Editing a minibinder against Sulfurimonas riboflavin kinase

The binder covered a patch of riboflavin kinase from Sulfurimonas sp. where a helix lies beside several strands and their loops. Nonpolar side chains ran through the middle of the patch, with lysines and glutamates around its rim. All structures and outcomes here reflect how a prediction model saw the interface, and none was measured in a laboratory.

Target sequence: MFDGEVVIVDEVKHKDISVHSHKIREQLKCGDIKTANEFLGHNYTIEGKIVKGQGIGKKELVATINIEAKEFLVPKEGVYTTLTRIDDEEHFHPSVSFVGHRETTDGSFAIESHILDGEVLCVNKADIRFVSYIRENEKFDSLESLKKAIKSDIAKASKELKFLQL

Starting binder, 66 residues: SSSSRMRARLYLAMIFRRYGGNLDRAELRSVFEDFMEEFGDDDPEDEEEEEAAFERFLDIAEELRR

Backbone model:
Amino acid sequence: MFDGEVVIVDEVKHKDISVHSHKIREQLKCGDIKTANEFLGHNYTIEGKIVKGQGIGKKELVATINIEAKEFLVPKEGVYTTLTRIDDEEHFHPSVSFVGHRETTDGSFAIESHILDGEVLCVNKADIRFVSYIRENEKFDSLESLKKAIKSDIAKASKELKFLQL
Amino acid sequence: SSSSRMRARLYLAMIFRRYGGNLDRAELRSVFEDFMEEFGDDDPEDEEEEEAAFERFLDIAEELRR
Repeated sequence: MFDGEVVIVDEVKHKDISVHSHKIREQLKCGDIKTANEFLGHNYTIEGKIVKGQGIGKKELVATINIEAKEFLVPKEGVYTTLTRIDDEEHFHPSVSFVGHRETTDGSFAIESHILDGEVLCVNKADIRFVSYIRENEKFDSLESLKKAIKSDIAKASKELKFLQL
Repeated sequence: SSSSRMRARLYLAMIFRRYGGNLDRAELRSVFEDFMEEFGDDDPEDEEEEEAAFERFLDIAEELRR
């Protein structure tokens, strides 16, 4: 039974990866990251260049990372529980990431990662692993509703990642 | 402390990226009070300590806006 199941899974996985490209894209576009990750066999990861706040020969401690990920399918706009790695470091930081257009500013598309466990030295690139979808981006009518949403986002991400928030 | 300052930067950065326009002093005090309740290390002992903590919070907000 084990040998038969392993062989079948390996062939189906290989065929499913090649056959499931539409399904993976559909799941990413609808924000069902967990199903997309199941099809992939790992967390969907975007790699991108860090923009703003970094220049050649300048290092800066930051808690927010903006990236450009031109070569990756960007998932549904919204707020996500993520893991973020800076440059070629081994450690992934717990994070909350926002994907979408900056409706309250210039309307530009952005992928922003907010590092939950401290500030990072941000130089060249970051990897963002998508763990789960939290909610849609919202246009907040009040500061109070925005504050509640942000506290909830941090709490959900911290709980899911088993990160002790203080 | 540095831990409290890091958390304040995180909270303010998330607020600034999602709230259009500049927050005035009254709005920043509202954010500060919420931050202290949810993420603050110590309650201020008196009004002078609270105002000093708020002024440090404002310095962080100013740093993030530049």

The binder's first helix lay across the target's strands and helix, while its second followed the target helix from L143 to K151. Each step edited the incumbent, the best binder so far, and was compared with it.

Step 1. L10→Y replaced a first-helix leucine that rested against target H114 and L116. The variant was expected to be a weaker binder and was dropped. It could not be placed reliably, perhaps because the ring was too bulky for the space.

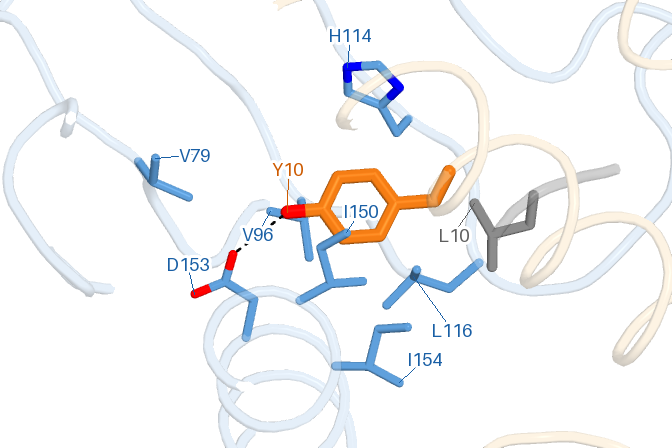
L10→Y near target H114, L116 and I154, with the old side chain gray, the new one orange and target residues blue. Here and below, any dashes link polar atoms that lie close in one sampled model; the description keeps to bonds found in a majority of the models.

Step 2. Y19→R, V31→L and D34→T came together. Y19 had touched target L143 and L146, V31 had touched L143, and D34 had lain against K147 and formed a salt bridge with K151. Predicted affinity rose, and this became the incumbent. R19 kept the L146 contact, L31 reached K147 as well as L143, and T34 hydrogen-bonded to K147. A closer fit around that lysine may have outweighed the lost salt bridge, though no edit was tested alone.

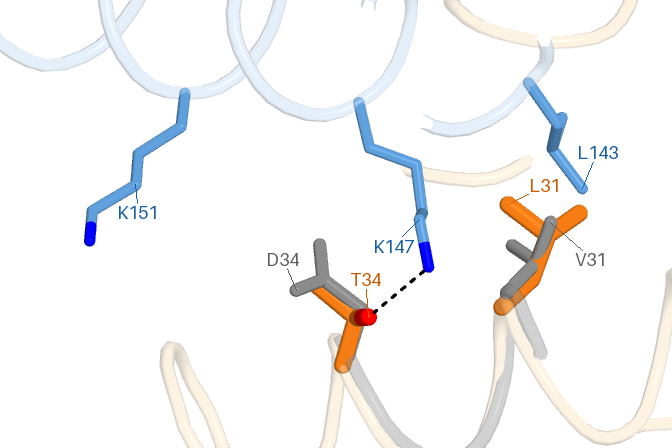
D34→T and V31→L beside target L143, K147 and K151.

Step 3. L23→F altered a loop residue that no longer had a consistent target contact. Predicted binding was essentially unchanged, so the incumbent stayed. F23 reached target L143, but this peripheral contact apparently added little.

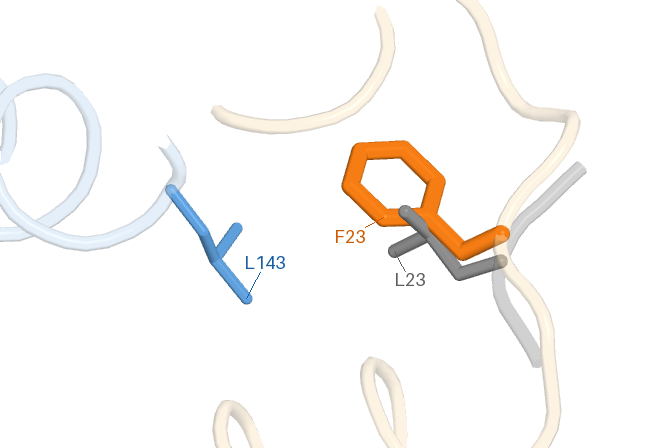
L23→F beside target L143.

Step 4. M14→S changed a first-helix methionine nestled among target V96, H114, I150 and I154. The edit was computed to be strongly unfavorable and was discarded. No dependable binding mode emerged. A short, polar serine probably left this largely nonpolar pocket unfilled.

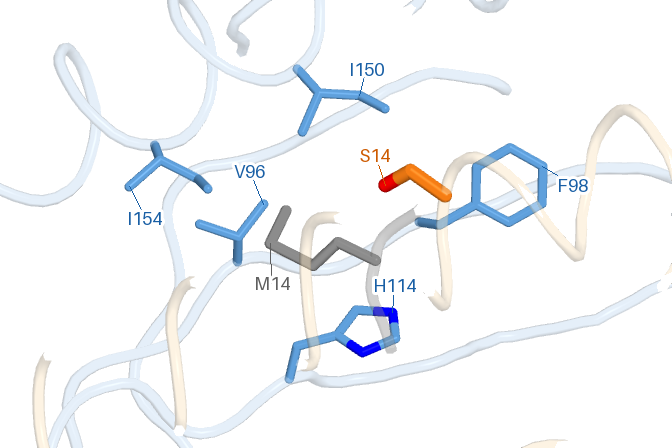
M14→S among target V96, F98, H114, I150 and I154.

Step 5. R7→K, M14→R and R66→A were combined. R7 had touched target L166, M14 had occupied its pocket, and the terminal R66 had grazed Q54 and G55. Predicted affinity fell sharply, and the set was rejected. The binder's placement became uncertain. Burying a charge at position 14 was a plausible cause, but the other edits may have contributed.

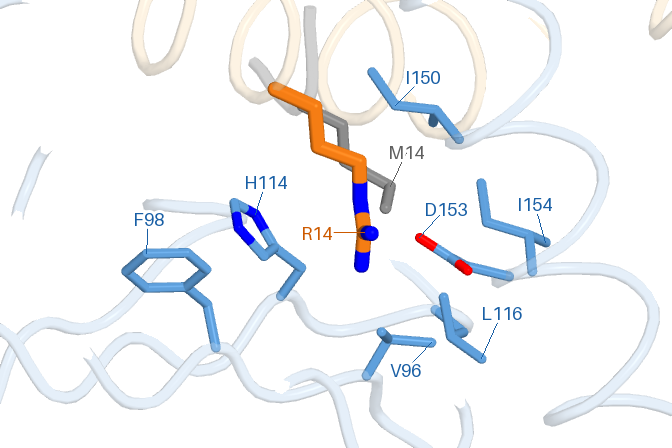
M14→R near target V96, H114, I150 and I154.

Step 6. R7→F and M14→P replaced the same first-helix residues, while E38→R removed a second-helix salt bridge to target K151. The trio was predicted to diminish binding greatly and was not kept. The model found no convincing complex. Proline could have disrupted the helix, and R38 would have faced a like charge.

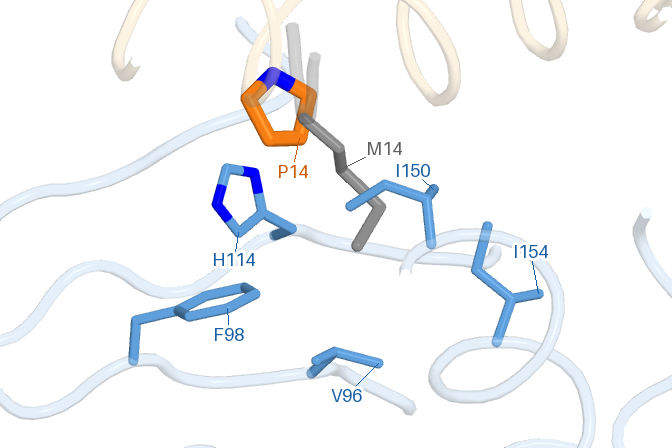
M14→P, overlaid on the earlier pose, near target V96, F98, H114, I150 and I154.

Step 7. M6→D changed a residue early in the first helix that lay against target G118. This was predicted to boost binding and was carried forward. D6 still touched G118, while binder Y11 gained contact with target K147, including a hydrogen bond to its backbone, and binder L10 exchanged target L166 for I154. Binder E38 lost its salt bridge. Aspartate often suits the start of a helix and may have helped this one settle, despite the acidic target loop nearby.

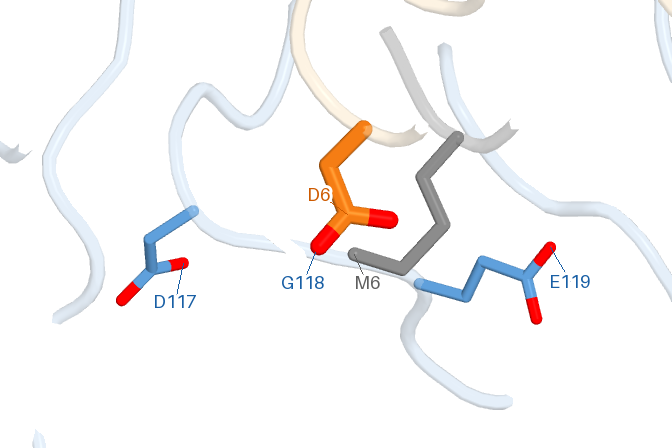
M6→D beside target D117, G118 and E119.

Step 8. L10→G, R19→K and E27→Q were made together. L10 had touched target H114, I115, L116 and I154, R19 had touched L146, and E27 had touched L143. The result was expected to be a much weaker binder and was set aside. Its position on the target was unresolved. Glycine may have loosened the first helix, although the edits' effects could not be separated.

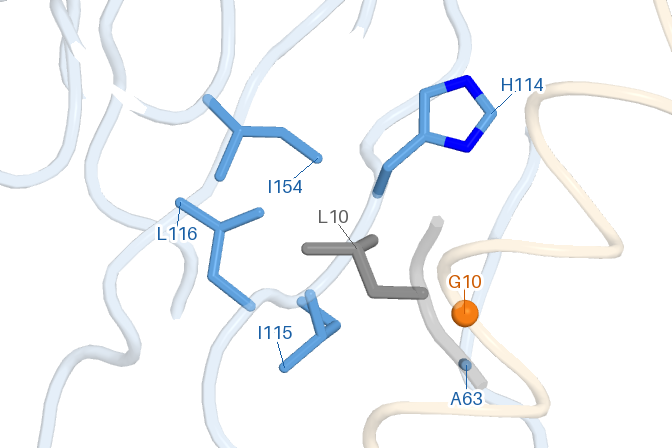
L10→G near target H114, I115, L116 and I154.

Step 9. R66→W changed the binder's last residue, by then without a stable target contact. Predicted affinity fell steeply, and arginine stayed. W66 made no lasting contact either. Elsewhere, binder Y11 lost its hold on target K147 and K151, while binder E38 regained its salt bridge. The contacts did not explain how the terminal edit caused this.

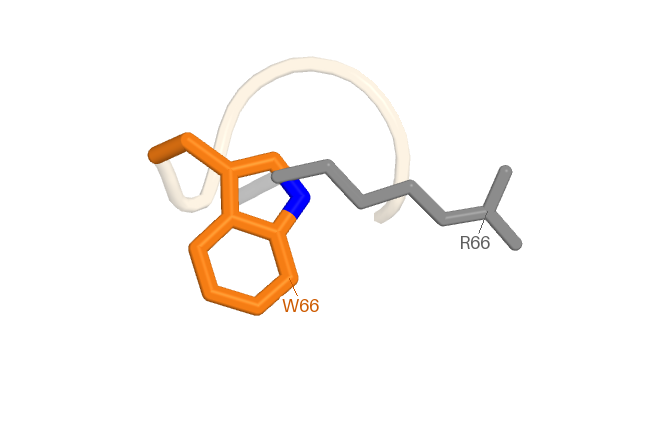
R66→W, with the old binder overlaid on the new pose and no target residue close enough to draw.

Step 10. R9→W replaced a first-helix arginine that formed a salt bridge with target E119. The edit was computed to be highly unfavorable and was dropped. The variant had no trustworthy placement. A bulky, neutral ring probably suited this acidic edge poorly.

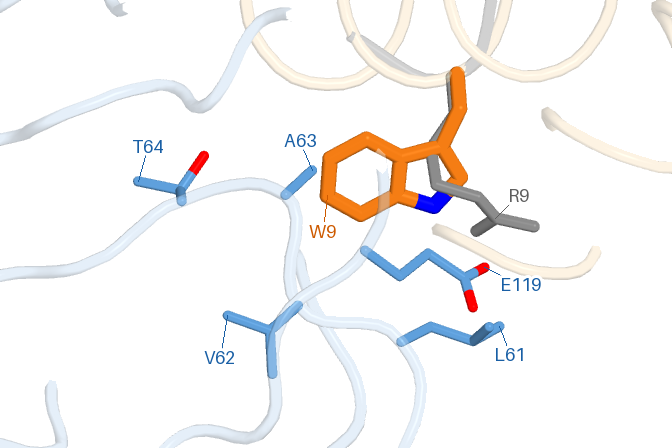
R9→W, overlaid on the earlier pose, near target A63, T64 and E119.

Step 11. F16→L, R17→P and L64→K were tried together. Neither F16 nor the third-helix L64 had regularly touched the target, whereas R17 had formed a salt bridge with target E112, close to the like-charged R102. Predicted binding diminished greatly, and the incumbent stood. No clear binding mode remained. Proline would have removed the ion pair and strained the helix, while the other edits might have disturbed the binder's fold.

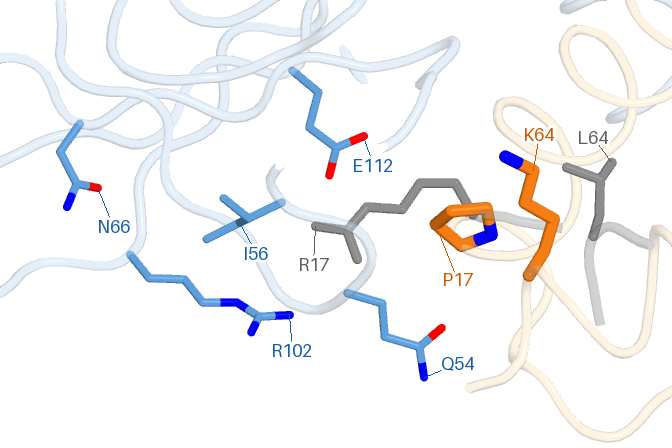
R17→P and L64→K, with target Q54, I56, N66, R102 and E112.

Step 12. R9→W and L64→K reappeared with R18→L. R9 had paired with target E119, binder L64 had no persistent contact, and R18 had lain against target F98 and L146. This variant was expected to be a far weaker binder and was discarded. It too could not be positioned reliably. Since R9→W alone had fared similarly, the step said little about leucine at 18.

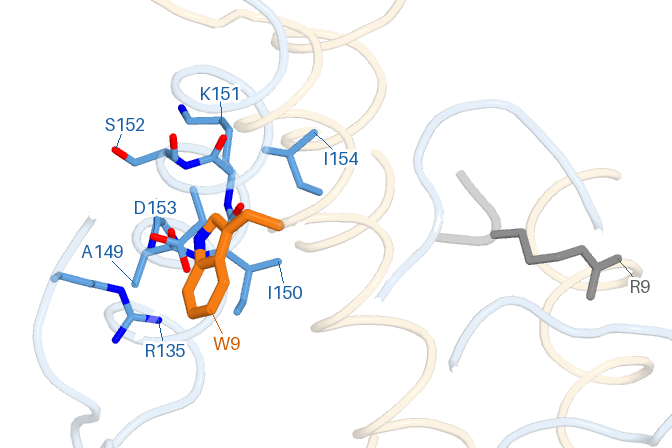
R9→W, overlaid on the earlier pose, with target R135 and K148 through I154.

Step 13. Y11→G removed a first-helix ring that lay along target K147, I150, K151 and I154 and hydrogen-bonded to the K147 backbone. Predicted affinity fell markedly, so tyrosine was retained. G11 had no consistent target contact. Binder F35 now met target I150 and K151, but apparently could not make up for the ring and its hydrogen bond.

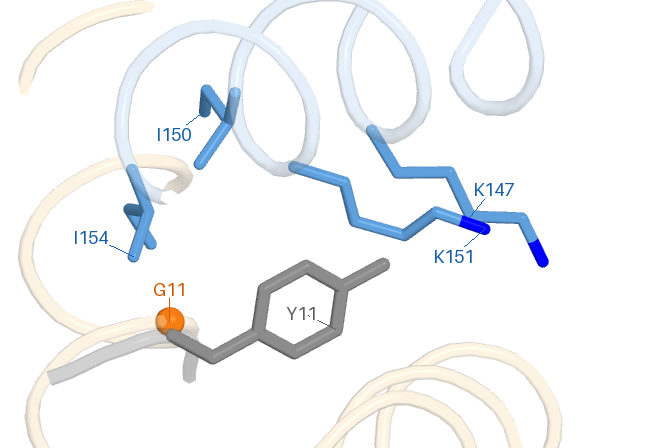
Y11→G beside target K147, I150, K151 and I154.

Step 14. Y11→F, R18→Y and F39→L were combined. Y11 had lain along the target helix, R18 against F98 and L146, and the second-helix F39 against K151, I154 and A155. The combination was computed to be very unfavorable and was rejected. The complex was poorly defined. Losing the Y11 hydroxyl, crowding position 18 or shrinking F39 could each have mattered.

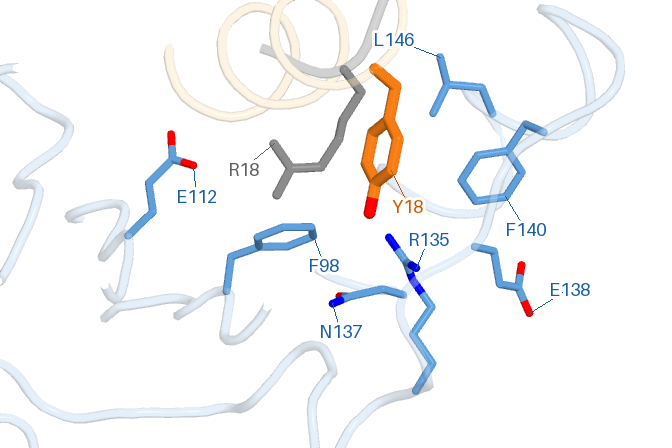
R18→Y near target F98, E112, F140 and L146.

Step 15. E27→A shortened a second-helix glutamate that leaned on target L143. The edit was predicted to diminish binding severely and was not adopted. The model could not settle on a placement. That modest contact hardly explained so large a loss, so the glutamate's charge may also have mattered.

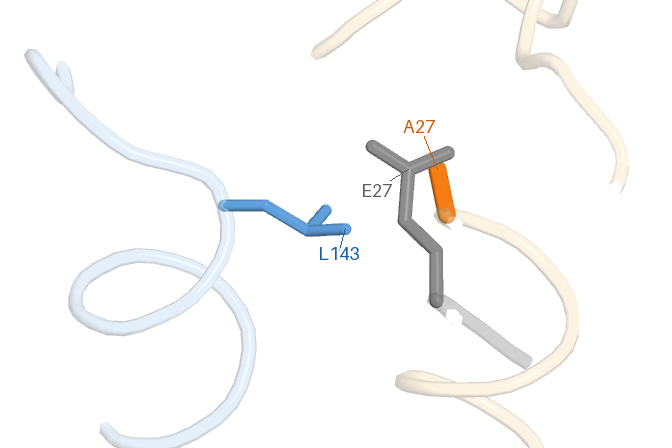
E27→A beside target L143.

Step 16. L10→A trimmed the leucine lying against target H114, I115, L116 and I154. The variant was expected to be a stronger binder and became the incumbent. A10 touched only L116, and binder D6 gained contact with target D117. A small side chain may have let the helix sit more comfortably, where tyrosine would crowd it and glycine would make it too flexible.

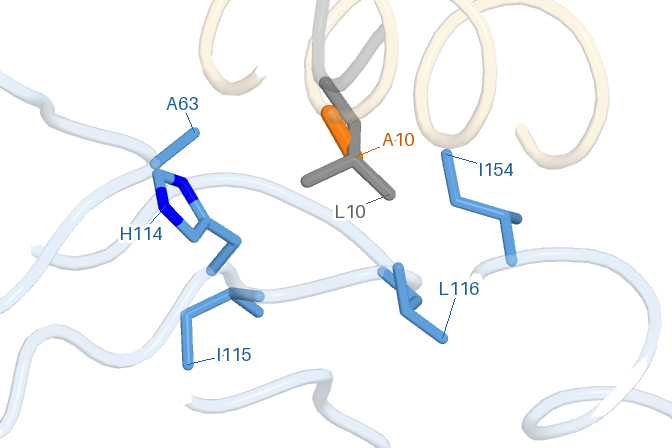
L10→A near target H114, I115, L116 and I154.

Step 17. R7→L, R18→I and E63→R came together. R7 had brushed target L116, I154 and S158. R18 had touched L146 and hydrogen-bonded to the E138 backbone, near the like-charged R135. The third-helix E63 had no regular contact. Predicted affinity rose, and the edits were kept. L7 rested on target L116, I18 met F140 and L146, and R63 stayed off the interface. Binder S2 gained a hydrogen bond to the L116 backbone, while A10 lost contact with that residue. Better nonpolar matching and less charge repulsion were plausible reasons, though no edit was isolated.

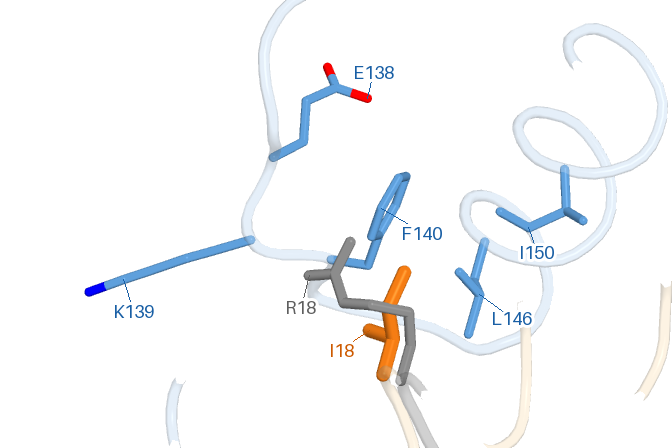
R18→I near target E138, F140, L146 and I150.

This last incumbent was the best design overall, carrying M6→D, R7→L, L10→A, R18→I, Y19→R, V31→L, D34→T and E63→R. Its interface was modelled with confidence, and it was expected to be a much stronger binder than the start.

Final binder: SSSSRDLARAYLAMIFRIRGGNLDRAELRSLFETFMEEFGDDDPEDEEEEEAAFERFLDIAERLRR

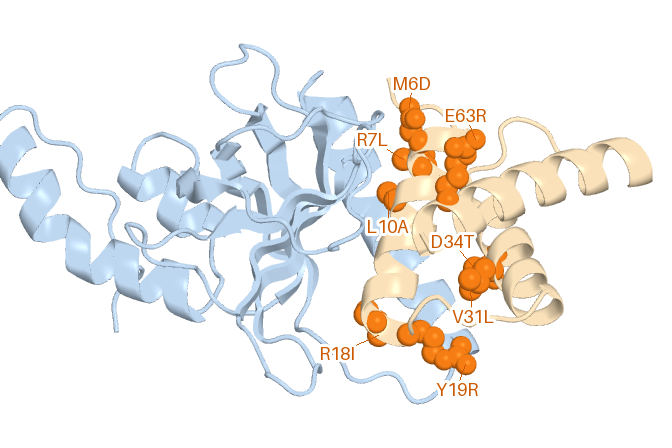
The final complex, with the target pale blue, the binder pale orange and side chains that differ from the start as orange spheres.

The predictions favored an intact first helix, with M14 filling the pocket at target V96, H114, I150 and I154, and Y11 lying along the target helix and bonding to the K147 backbone. They preferred a small alanine at binder position 10 and aspartate at 6, and supported keeping R9 beside target E119 and E27 beside target L143.

Evidence from combined edits was less direct. It favored aliphatic residues at binder positions 7, 18 and 31, against target L116, F140 and L143 respectively, and threonine at 34 for target K147. It was also consistent with keeping binder R17 paired with target E112 and binder F39 against the target helix. The predictions argued against large rings at 9 or 10, polar or charged residues at 14, and glycine or proline within the first helix. Even the tail needed care, since tryptophan at 66 was computed to be costly without any steady contact of its own.